# Mutating an antibody against a Nitrospirota helix-hairpin-helix protein

The target was a helix-hairpin-helix domain-containing protein from a Nitrospirota bacterium.

Target (residues unprefixed): MLPDRQSAAVPNRSSTRRLDLNRATKQDLDALPGVGPKLAERIMKYRQSMGVFQSLDDLRGVKGIGKKTFERIRPLVTVTPGDKSVDRENNAT

Starting Fv (heavy H: and light L:, each numbered sequentially): VH: QVQLVESGGGVVQPGRSLRLSCAASGFTVSEYAMHWVRQAPGKGLEWVALINGIKDKKYYADSVKGRFTISRDNSKNTVYLQVNTLRAEDTALYYCARIRLGGGGKPGSILDYWGQGTLVTVSS VL: QSVLTQPPSVSAAPGQMVTISCSGSSSIINGLGVSWYQHLPGTAPKLLIYDNNNRPSGIPDRFSGSKSGTSVTLGITGLQTGDEADYYCGTYDLRNRRFVFGGGTKLTVL

The predicted pose of the binder on its target:
């Protein structure tokens, strides 16, 4: 297991895969910094209502994921297989 | 008991419109993504549209984009498909379906409950 | 042309087994998991397998799923005349924000 919560918030593109929000189990989410069992369950239920996460910004709608928590987990997660064209289009608006 | 009941199909001329309904019971539609899927005579299943339970984001197949509109009325626990500018190739049995979580809570591409379908016939 | 490719038909005698393949690009097959649907004439489609190889409650264990490379396979053993149906693989294509089905496979039990 790599470093503590503060270190895990730093992007690591070379050695650690980002967690895919659409493949993540509750246990995977629980391991994210600032995400405990209750928040992990809320993320799972939010994903069910969305069908799938369409972009990282969808996390901002989850109760308990505020600005600081979102910024901490954003570098550690992805929507893979990276829907880059769609993500950029949604980001532009 | 989860149940989905479609209605609003019929025989119509090309260029006309219909509103299809999917009345849900046993669950709250706003808690799930809801889908429309159709099957033309002699053809396979074709996905048509989805509406998610949060923010009402809507997605459409290319074949219907700009002509069909999916919507939801939470007070009636009902999903709609407004089918406009109908063409002969829109003739199909239209199903609604619910998505569910996969094993271990993973998202799955899973349409776990389906209605019986409502038939739309576009007669030229 | 479907983004998920299935054989158009398969057949076997009662009691035997068949497999039905579903192939596509890596991004589709290795994306969010493939589900299988049975469509009996005159009924609603029914979920058989989800997330490549999991059976929902109520589906007999003679239905199975597996994945290898860019292909997913539905296996049906102990064939019964009631298994005669169309079978579809399906998955969500996150890149294009749409659900996709294979073209379907008609199973005939001879």
């Amino acid at each position: 297991m790599l470093p503590d919560r503060q270190s895990a918030a730093v992007p690591n593109r070379s050695s650690t895969r980002r967690l895919d929000l659409n493949r993540a189990t509750k246990q995977d989410l629980d391991a994210l910094p600032g995400v405990g069992p209750k928040l992990a369950e809320r993320i799972m239920k939010y994903r069910q209502s969305m069908g799938v996460f369409q972009s990282l910004d969808d996390l901002r709608g989850v109760k308990g994921i505020g600005k600081k928590t979102f910024e901490r987990i954003r570098p550690l997660v992805t929507v893979t297989p990276g829907d880059k064209s769609v993500d950029r289009e949604n980001n532009a608006t | 008991q989860v149940q989905l009941v479609e209605s609003g199909g019929g025989v119509v001329q090309p260029g006309r419109s219909l509103r299809l309904s999917c009345a849900a019971s046993g669950f709250t539609v706003s808690e799930y993504a809801m889908h429309w899927v159709r099957q033309a005579p002699g053809k396979g299943l074709e996905w048509v549209a989805l509406i998610n339970g949060i923010k009402d984001k809507k997605y459409y197949a290319d074949s219907v984009k700009g002509r069909f509109t999916i919507s939801r009325d939470n007070s009636k626990n009902t999903v709609y498909l407004q089918v406009n500018t109908l063409r002969a190739e829109d003739t199909a049995l239209y199903y609604c379906a619910r998505i569910r979580l996969g094993g271990g809570g993973k998202p799955g591409s899973i349409l776990d409950y389906w209605g019986q379908g409502t038939l739309v016939t576009v007669s030229s | 042309q479907s983004v998920l490719t299935q054989p158009p038909s398969v057949s076997a005698a009662p009691g035997q087994m068949v497999t039905i393949s579903c192939s596509g690009s890596s991004s589709i097959i290795n994306g969010l998991g493939v589900s299988w649907y049975q469509h009996l004439p005159g009924t609603a489609p029914k979920l058989l397998i989800y997330d490549n190889n999991n059976r929902p409650s109520g589906i007999p264990d003679r239905f199975s799923g597996s994945k290898s490379g860019t292909s997913v396979t539905l296996g049906i053993t102990g064939l019964q005349t009631g298994d005669e149906a169309d079978y579809y693989c399906g998955t969500y294509d996150l890149r294009n924000r749409r659900f996709v089905f294979g073209g379907g496979t008609k199973l005939t039990v001879l």

All structures were modeled, and the effects on binding are estimates that no experiment has tested.

## H:N52Q and H:L101V

The mutant combining H:N52Q and H:L101V came out ahead in the prediction and became the current lead. In CDR-H2, the longer H:Gln52 kept its contact with Met50 and added a hydrogen bond to that residue's backbone. In CDR-H3, H:Val101 lost leucine's contact with Gln48. Neither mutation could be credited alone.

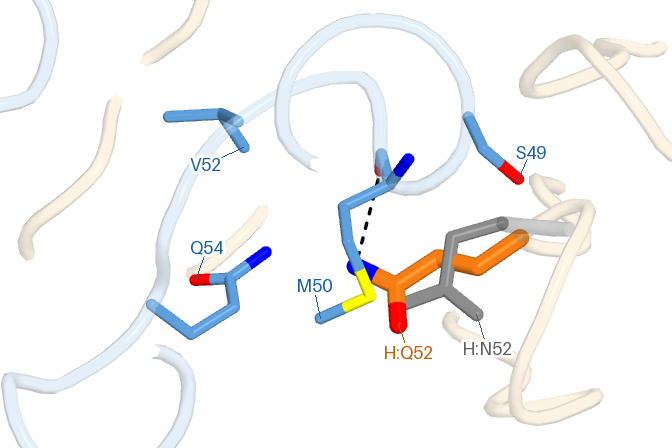
H:N52Q with Ser49, Met50, Val52 and Gln54, showing the old side chain in gray, the new in orange and target residues in blue. Only one of the repeated predictions is pictured each time, with dashes for its possible hydrogen bonds; a bond that most other predictions lack is treated as absent in the text.

## H:I54L and L:Y92M

Together, H:I54L and L:Y92M were predicted to be harmful. H:Leu54 still lay against Tyr46 and Ser49, but its backbone no longer bonded to Ser49. In CDR-L3, methionine lacked tyrosine's ring and hydroxyl, lost the hydrogen bond to Gln54 and only grazed Val52. The pose also shifted.

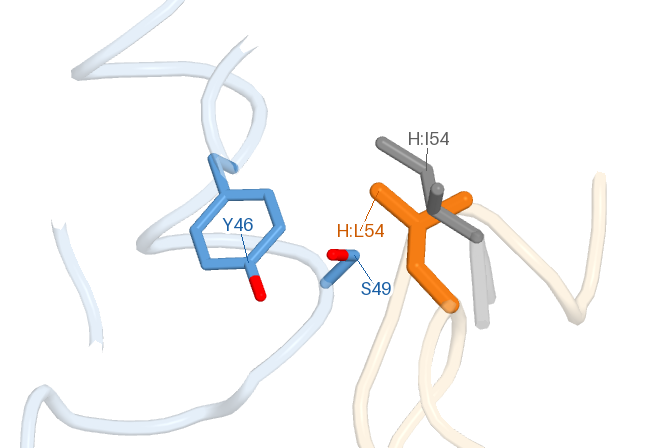
H:I54L beside Tyr46 and Ser49.

## H:P107A

H:P107A was predicted to be helpful and was kept. This CDR-H3 position exchanged contact with Asn22 for Arg23, while H:Val101 reached Arg47 and the H:Ile99 backbone bonded to Gln48. Removing proline's rigid ring may have let the loop settle.

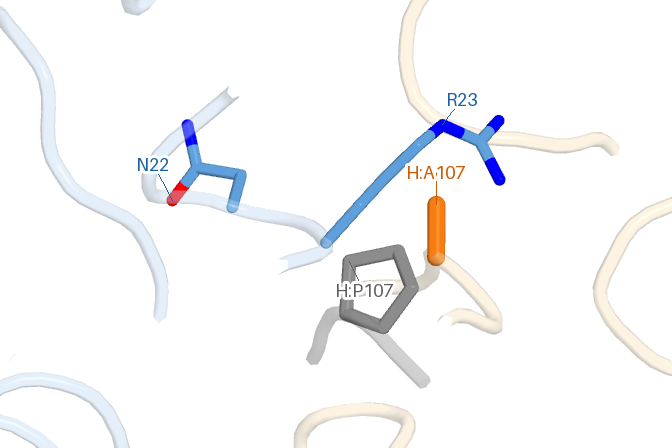
H:P107A near Asn22 and Arg23, with the old binder overlaid on the new pose.

## H:A33P

H:A33P fell behind the current lead in the prediction. In CDR-H1, alanine had formed a backbone-to-backbone hydrogen bond with Ser49. Proline touched Ser49, Met50 and Gly51 but lost that bond, probably because it has no amide hydrogen. The H:Glu31 bond to Ser49 also disappeared.

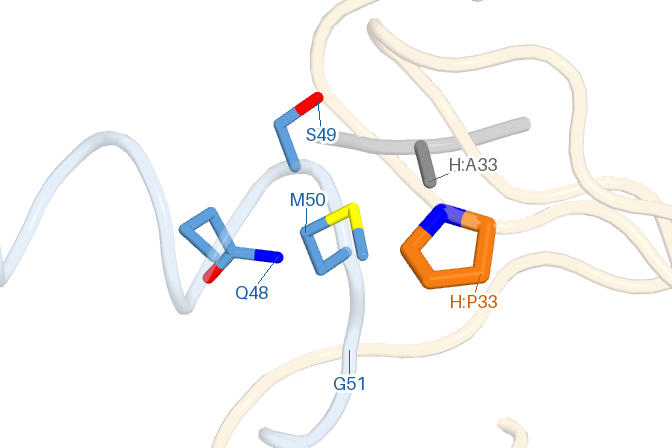
H:A33P with Gln48, Ser49, Met50 and Gly51.

## H:E31L and H:V101T

Pairing H:E31L with H:V101T was predicted to be harmful. The pose moved, and H:Leu31 lost glutamate's backbone bond to Ser49. The more polar H:Thr101 added a hydrogen bond to Gln48 but gave up valine's contact with Arg47.

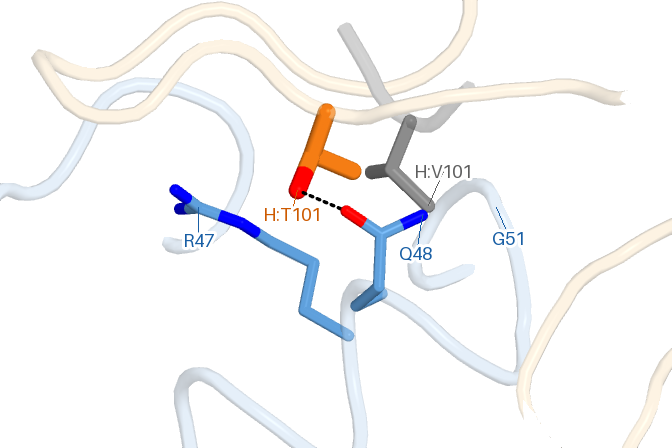
H:V101T with Arg47, Gln48 and Gly51.

## H:E31D and H:A107P

The mutant carrying H:E31D and H:A107P came out behind in the prediction. Both positions kept their contacts, with Ser49 and Arg23 respectively, but H:Ile99 and H:Val101 lost their backbone bonds to Gln48. Given the earlier H:P107A result, the restored proline was the likelier cause.

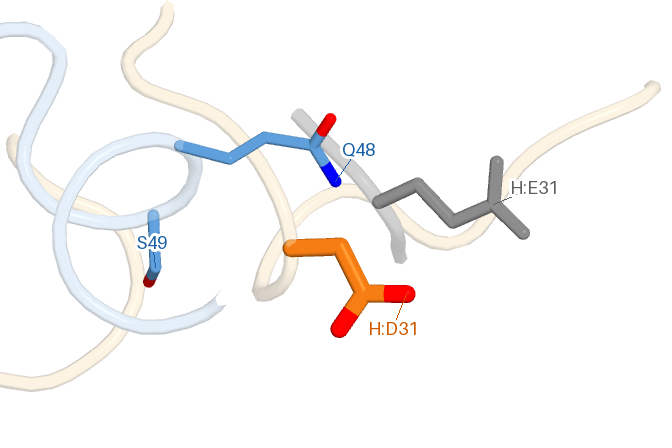
H:E31D beside Gln48 and Ser49.

## L:G33V

The prediction put L:G33V, in CDR-L1, behind the current lead. Glycine had brushed Arg23, whereas valine found no lasting contact. The binder shifted, and the H:Ser30 and H:Ile54 backbones lost their bonds to Ser49.

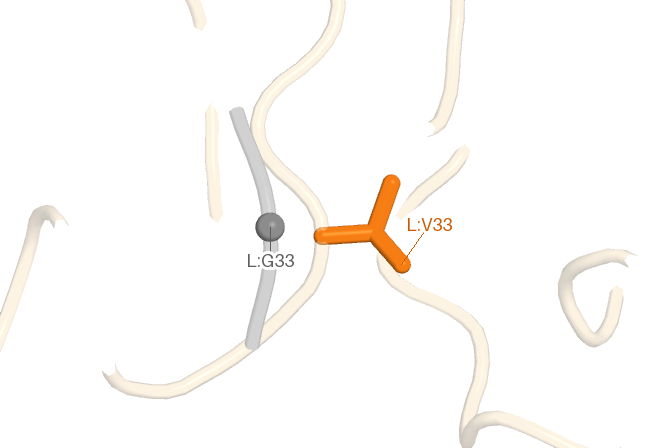
L:G33V with the old binder overlaid on the new pose and no target residue near enough to draw.

## H:S109K and L:Y92I

H:S109K with L:Y92I was predicted to be harmful. In CDR-H3, lysine lost serine's hydrogen bond to the Gly51 backbone and found no steady partner. L:Ile92 stayed against Val52 but, lacking tyrosine's reach and hydroxyl, no longer engaged Gln54.

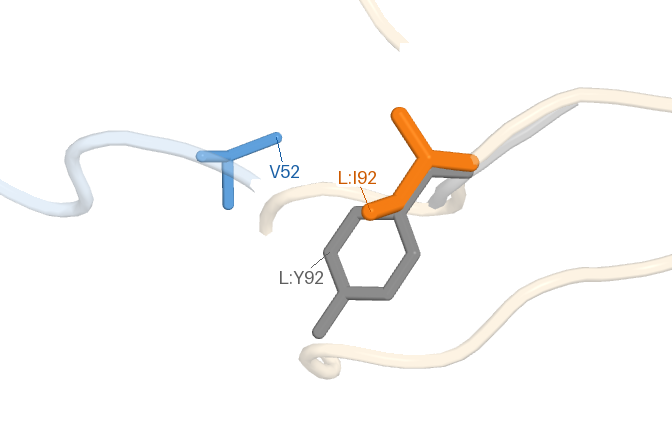
L:Y92I beside Val52, with the old binder overlaid on the new pose.

## L:G33L

L:G33L came out behind in the prediction. Like glycine, leucine only skimmed Arg23, while H:Ala107 lost Arg23 and H:Val101 lost Arg47 and Gly51. Taken with L:G33V, this suggested that bulk here disturbed contacts elsewhere.

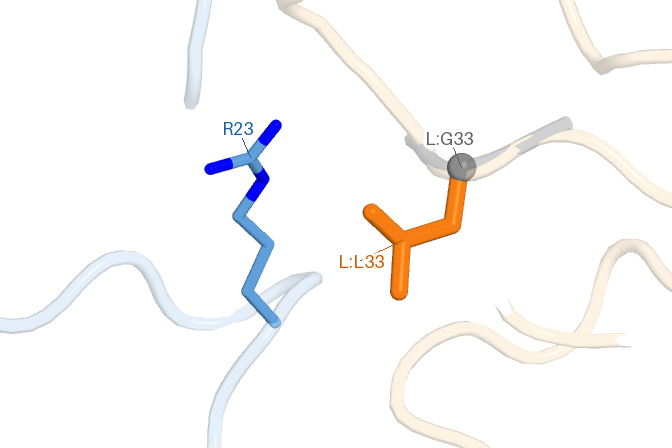
L:G33L near Arg23, with the old binder overlaid on the new pose.

## H:S30A and H:G53Q

Combining H:S30A and H:G53Q was predicted to be very harmful. Both original residues had bonded to Ser49 through their backbones. In the shifted pose, H:Ala30 had no steady contact, and H:Gln53 bonded to Ser49 through its side chain instead. The bonds from H:Glu31 to Ser49 and H:Gln52 to Met50 also vanished.

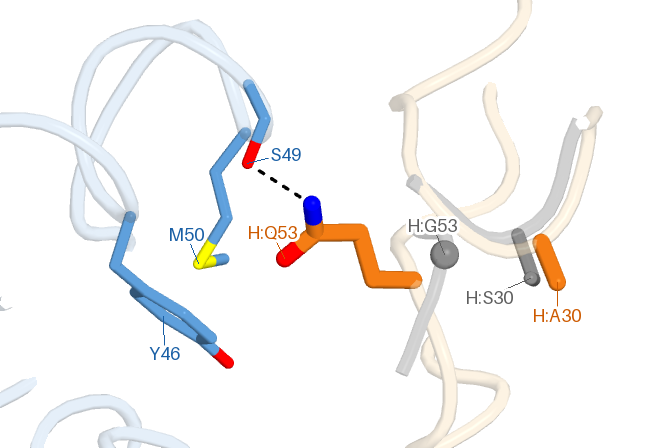
H:G53Q and H:S30A with Tyr46, Ser49 and Met50, the old binder overlaid on the new pose.

## H:E31Q

H:E31Q was predicted to be harmless but no real gain, so the current lead kept glutamate. Glutamine preserved the backbone bond to Ser49, suggesting that the negative charge mattered little.

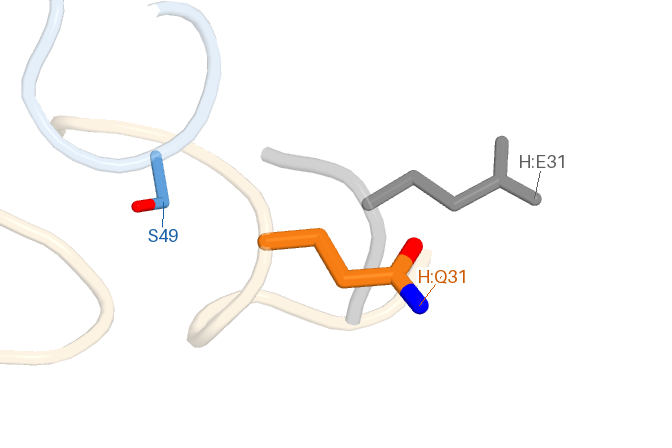
H:E31Q beside Ser49.

## H:I99D

With H:I99D, the design fell far behind in the prediction. This CDR-H3 isoleucine had rested against Gly51 and bonded to Gln48 through its backbone. The mutant could not be placed reliably, so no new contacts could explain the result. Burying a charge may have been costly.

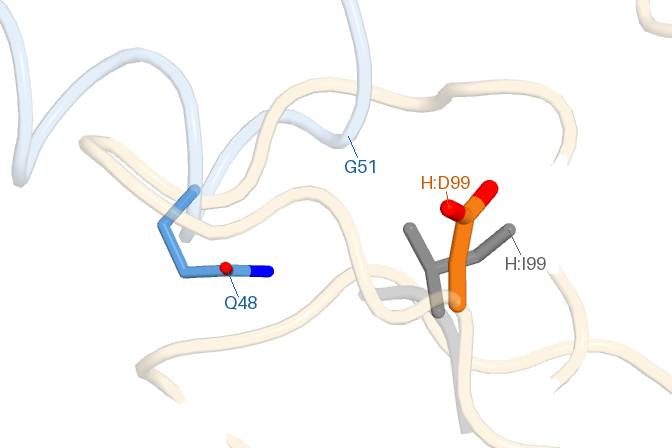
H:I99D near Gln48 and Gly51, with the mutant overlaid on the earlier design's pose.

## L:G31V

L:G31V came out ahead in the prediction and joined the current lead. Glycine had lightly touched Arg23 and Pro81; with valine, the backbone hydrogen-bonded to Arg23, perhaps because the branched residue steadied CDR-L1. The gain came despite losing the H:Lys55 contact with Tyr46 and the H:Ser109 bond to Gly51.

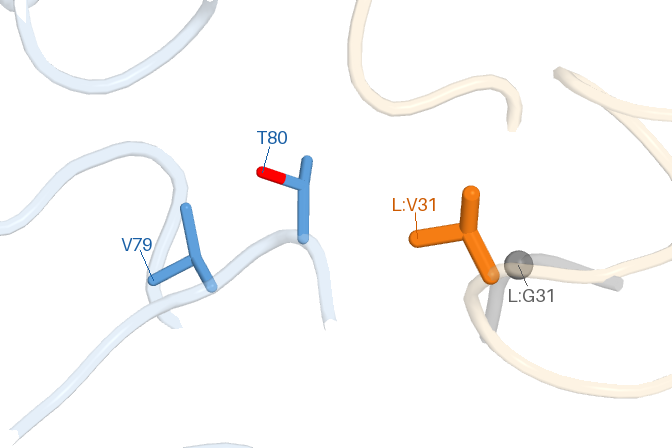
L:G31V with Val79 and Thr80, the old binder overlaid on the new pose.

## H:V101L

Restoring the original leucine through H:V101L was predicted to be harmful. Valine had fitted against Arg47, Gln48 and Gly51, with a backbone bond to Gln48. Leucine merely leaned on Gln48, and H:Ile99 lost its contacts, suggesting that the longer side chain fitted this loop poorly.

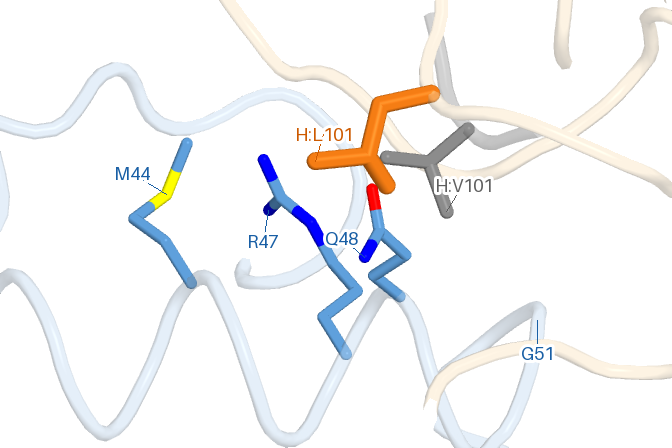
H:V101L with Met44, Arg47, Gln48 and Gly51.

## H:G53S and H:G104N

The mutant with H:G53S and H:G104N came out far behind in the prediction. H:Ser53 replaced glycine's backbone bond to Ser49 with a side-chain bond, and H:Ile54 lost its own bond there. H:Asn104 traded a glancing contact with Thr25 for one with Met44. Both mutants replacing H:Gly53 fared very poorly, implicating that position, though neither isolated it.

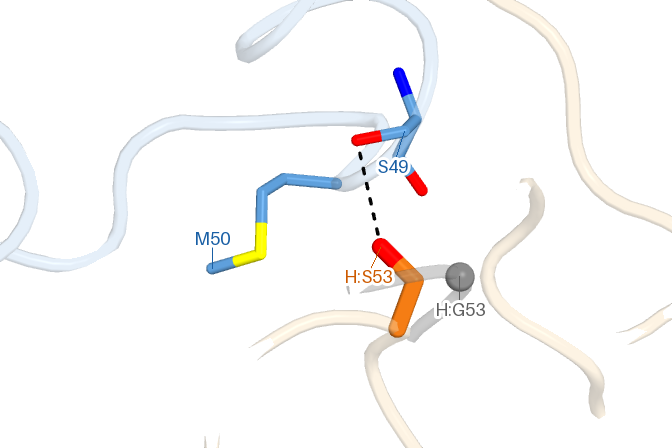
H:G53S beside Ser49 and Met50.

## What the target wants from a binder

The best design carried H:N52Q, H:L101V, H:P107A and L:G31V. It came out far ahead of the start in the prediction, with an interface modeled at moderate confidence.

Final sequence: VH: QVQLVESGGGVVQPGRSLRLSCAASGFTVSEYAMHWVRQAPGKGLEWVALIQGIKDKKYYADSVKGRFTISRDNSKNTVYLQVNTLRAEDTALYYCARIRVGGGGKAGSILDYWGQGTLVTVSS VL: QSVLTQPPSVSAAPGQMVTISCSGSSSIINVLGVSWYQHLPGTAPKLLIYDNNNRPSGIPDRFSGSKSGTSVTLGITGLQTGDEADYYCGTYDLRNRRFVFGGGTKLTVL

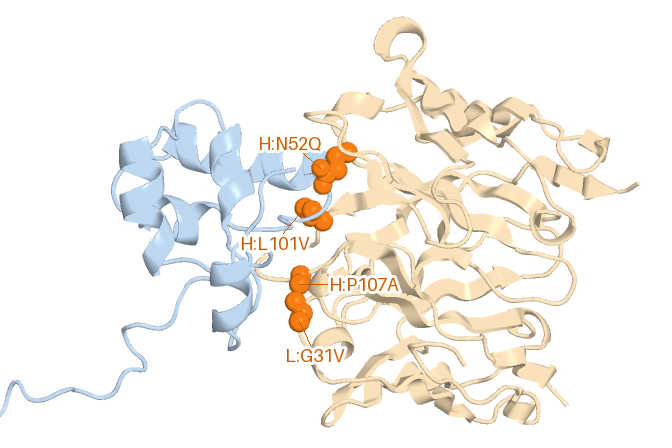
The final complex, with the target pale blue, the binder pale orange and side chains that differ from the start as orange spheres.

The predictions favored a binder that gripped the stretch from Gln48 to Gly51 largely through its backbone. H:Glu31, H:Ala33, H:Gly53 and H:Ile54 bonded this way to Ser49, and H:Ile99 and H:Val101 to Gln48. The preferred residues were glutamate or glutamine at H:31, glutamine at H:52 to reach the Met50 backbone, nonpolar isoleucine at H:99, compact valine at H:101 and probably glycine at H:53.

Around that core, Arg23 met the small H:Ala107 and the L:Val31 backbone, and formed a salt bridge with L:Asp51. Aromatic L:Tyr92 covered Val52 and hydrogen-bonded to Gln54.

The predictions argued against proline at H:33 or H:107, aspartate at H:99, leucine at H:101 and bulk at L:33. On the weaker evidence of paired mutations, they also discouraged replacing H:Gly53 or L:Tyr92.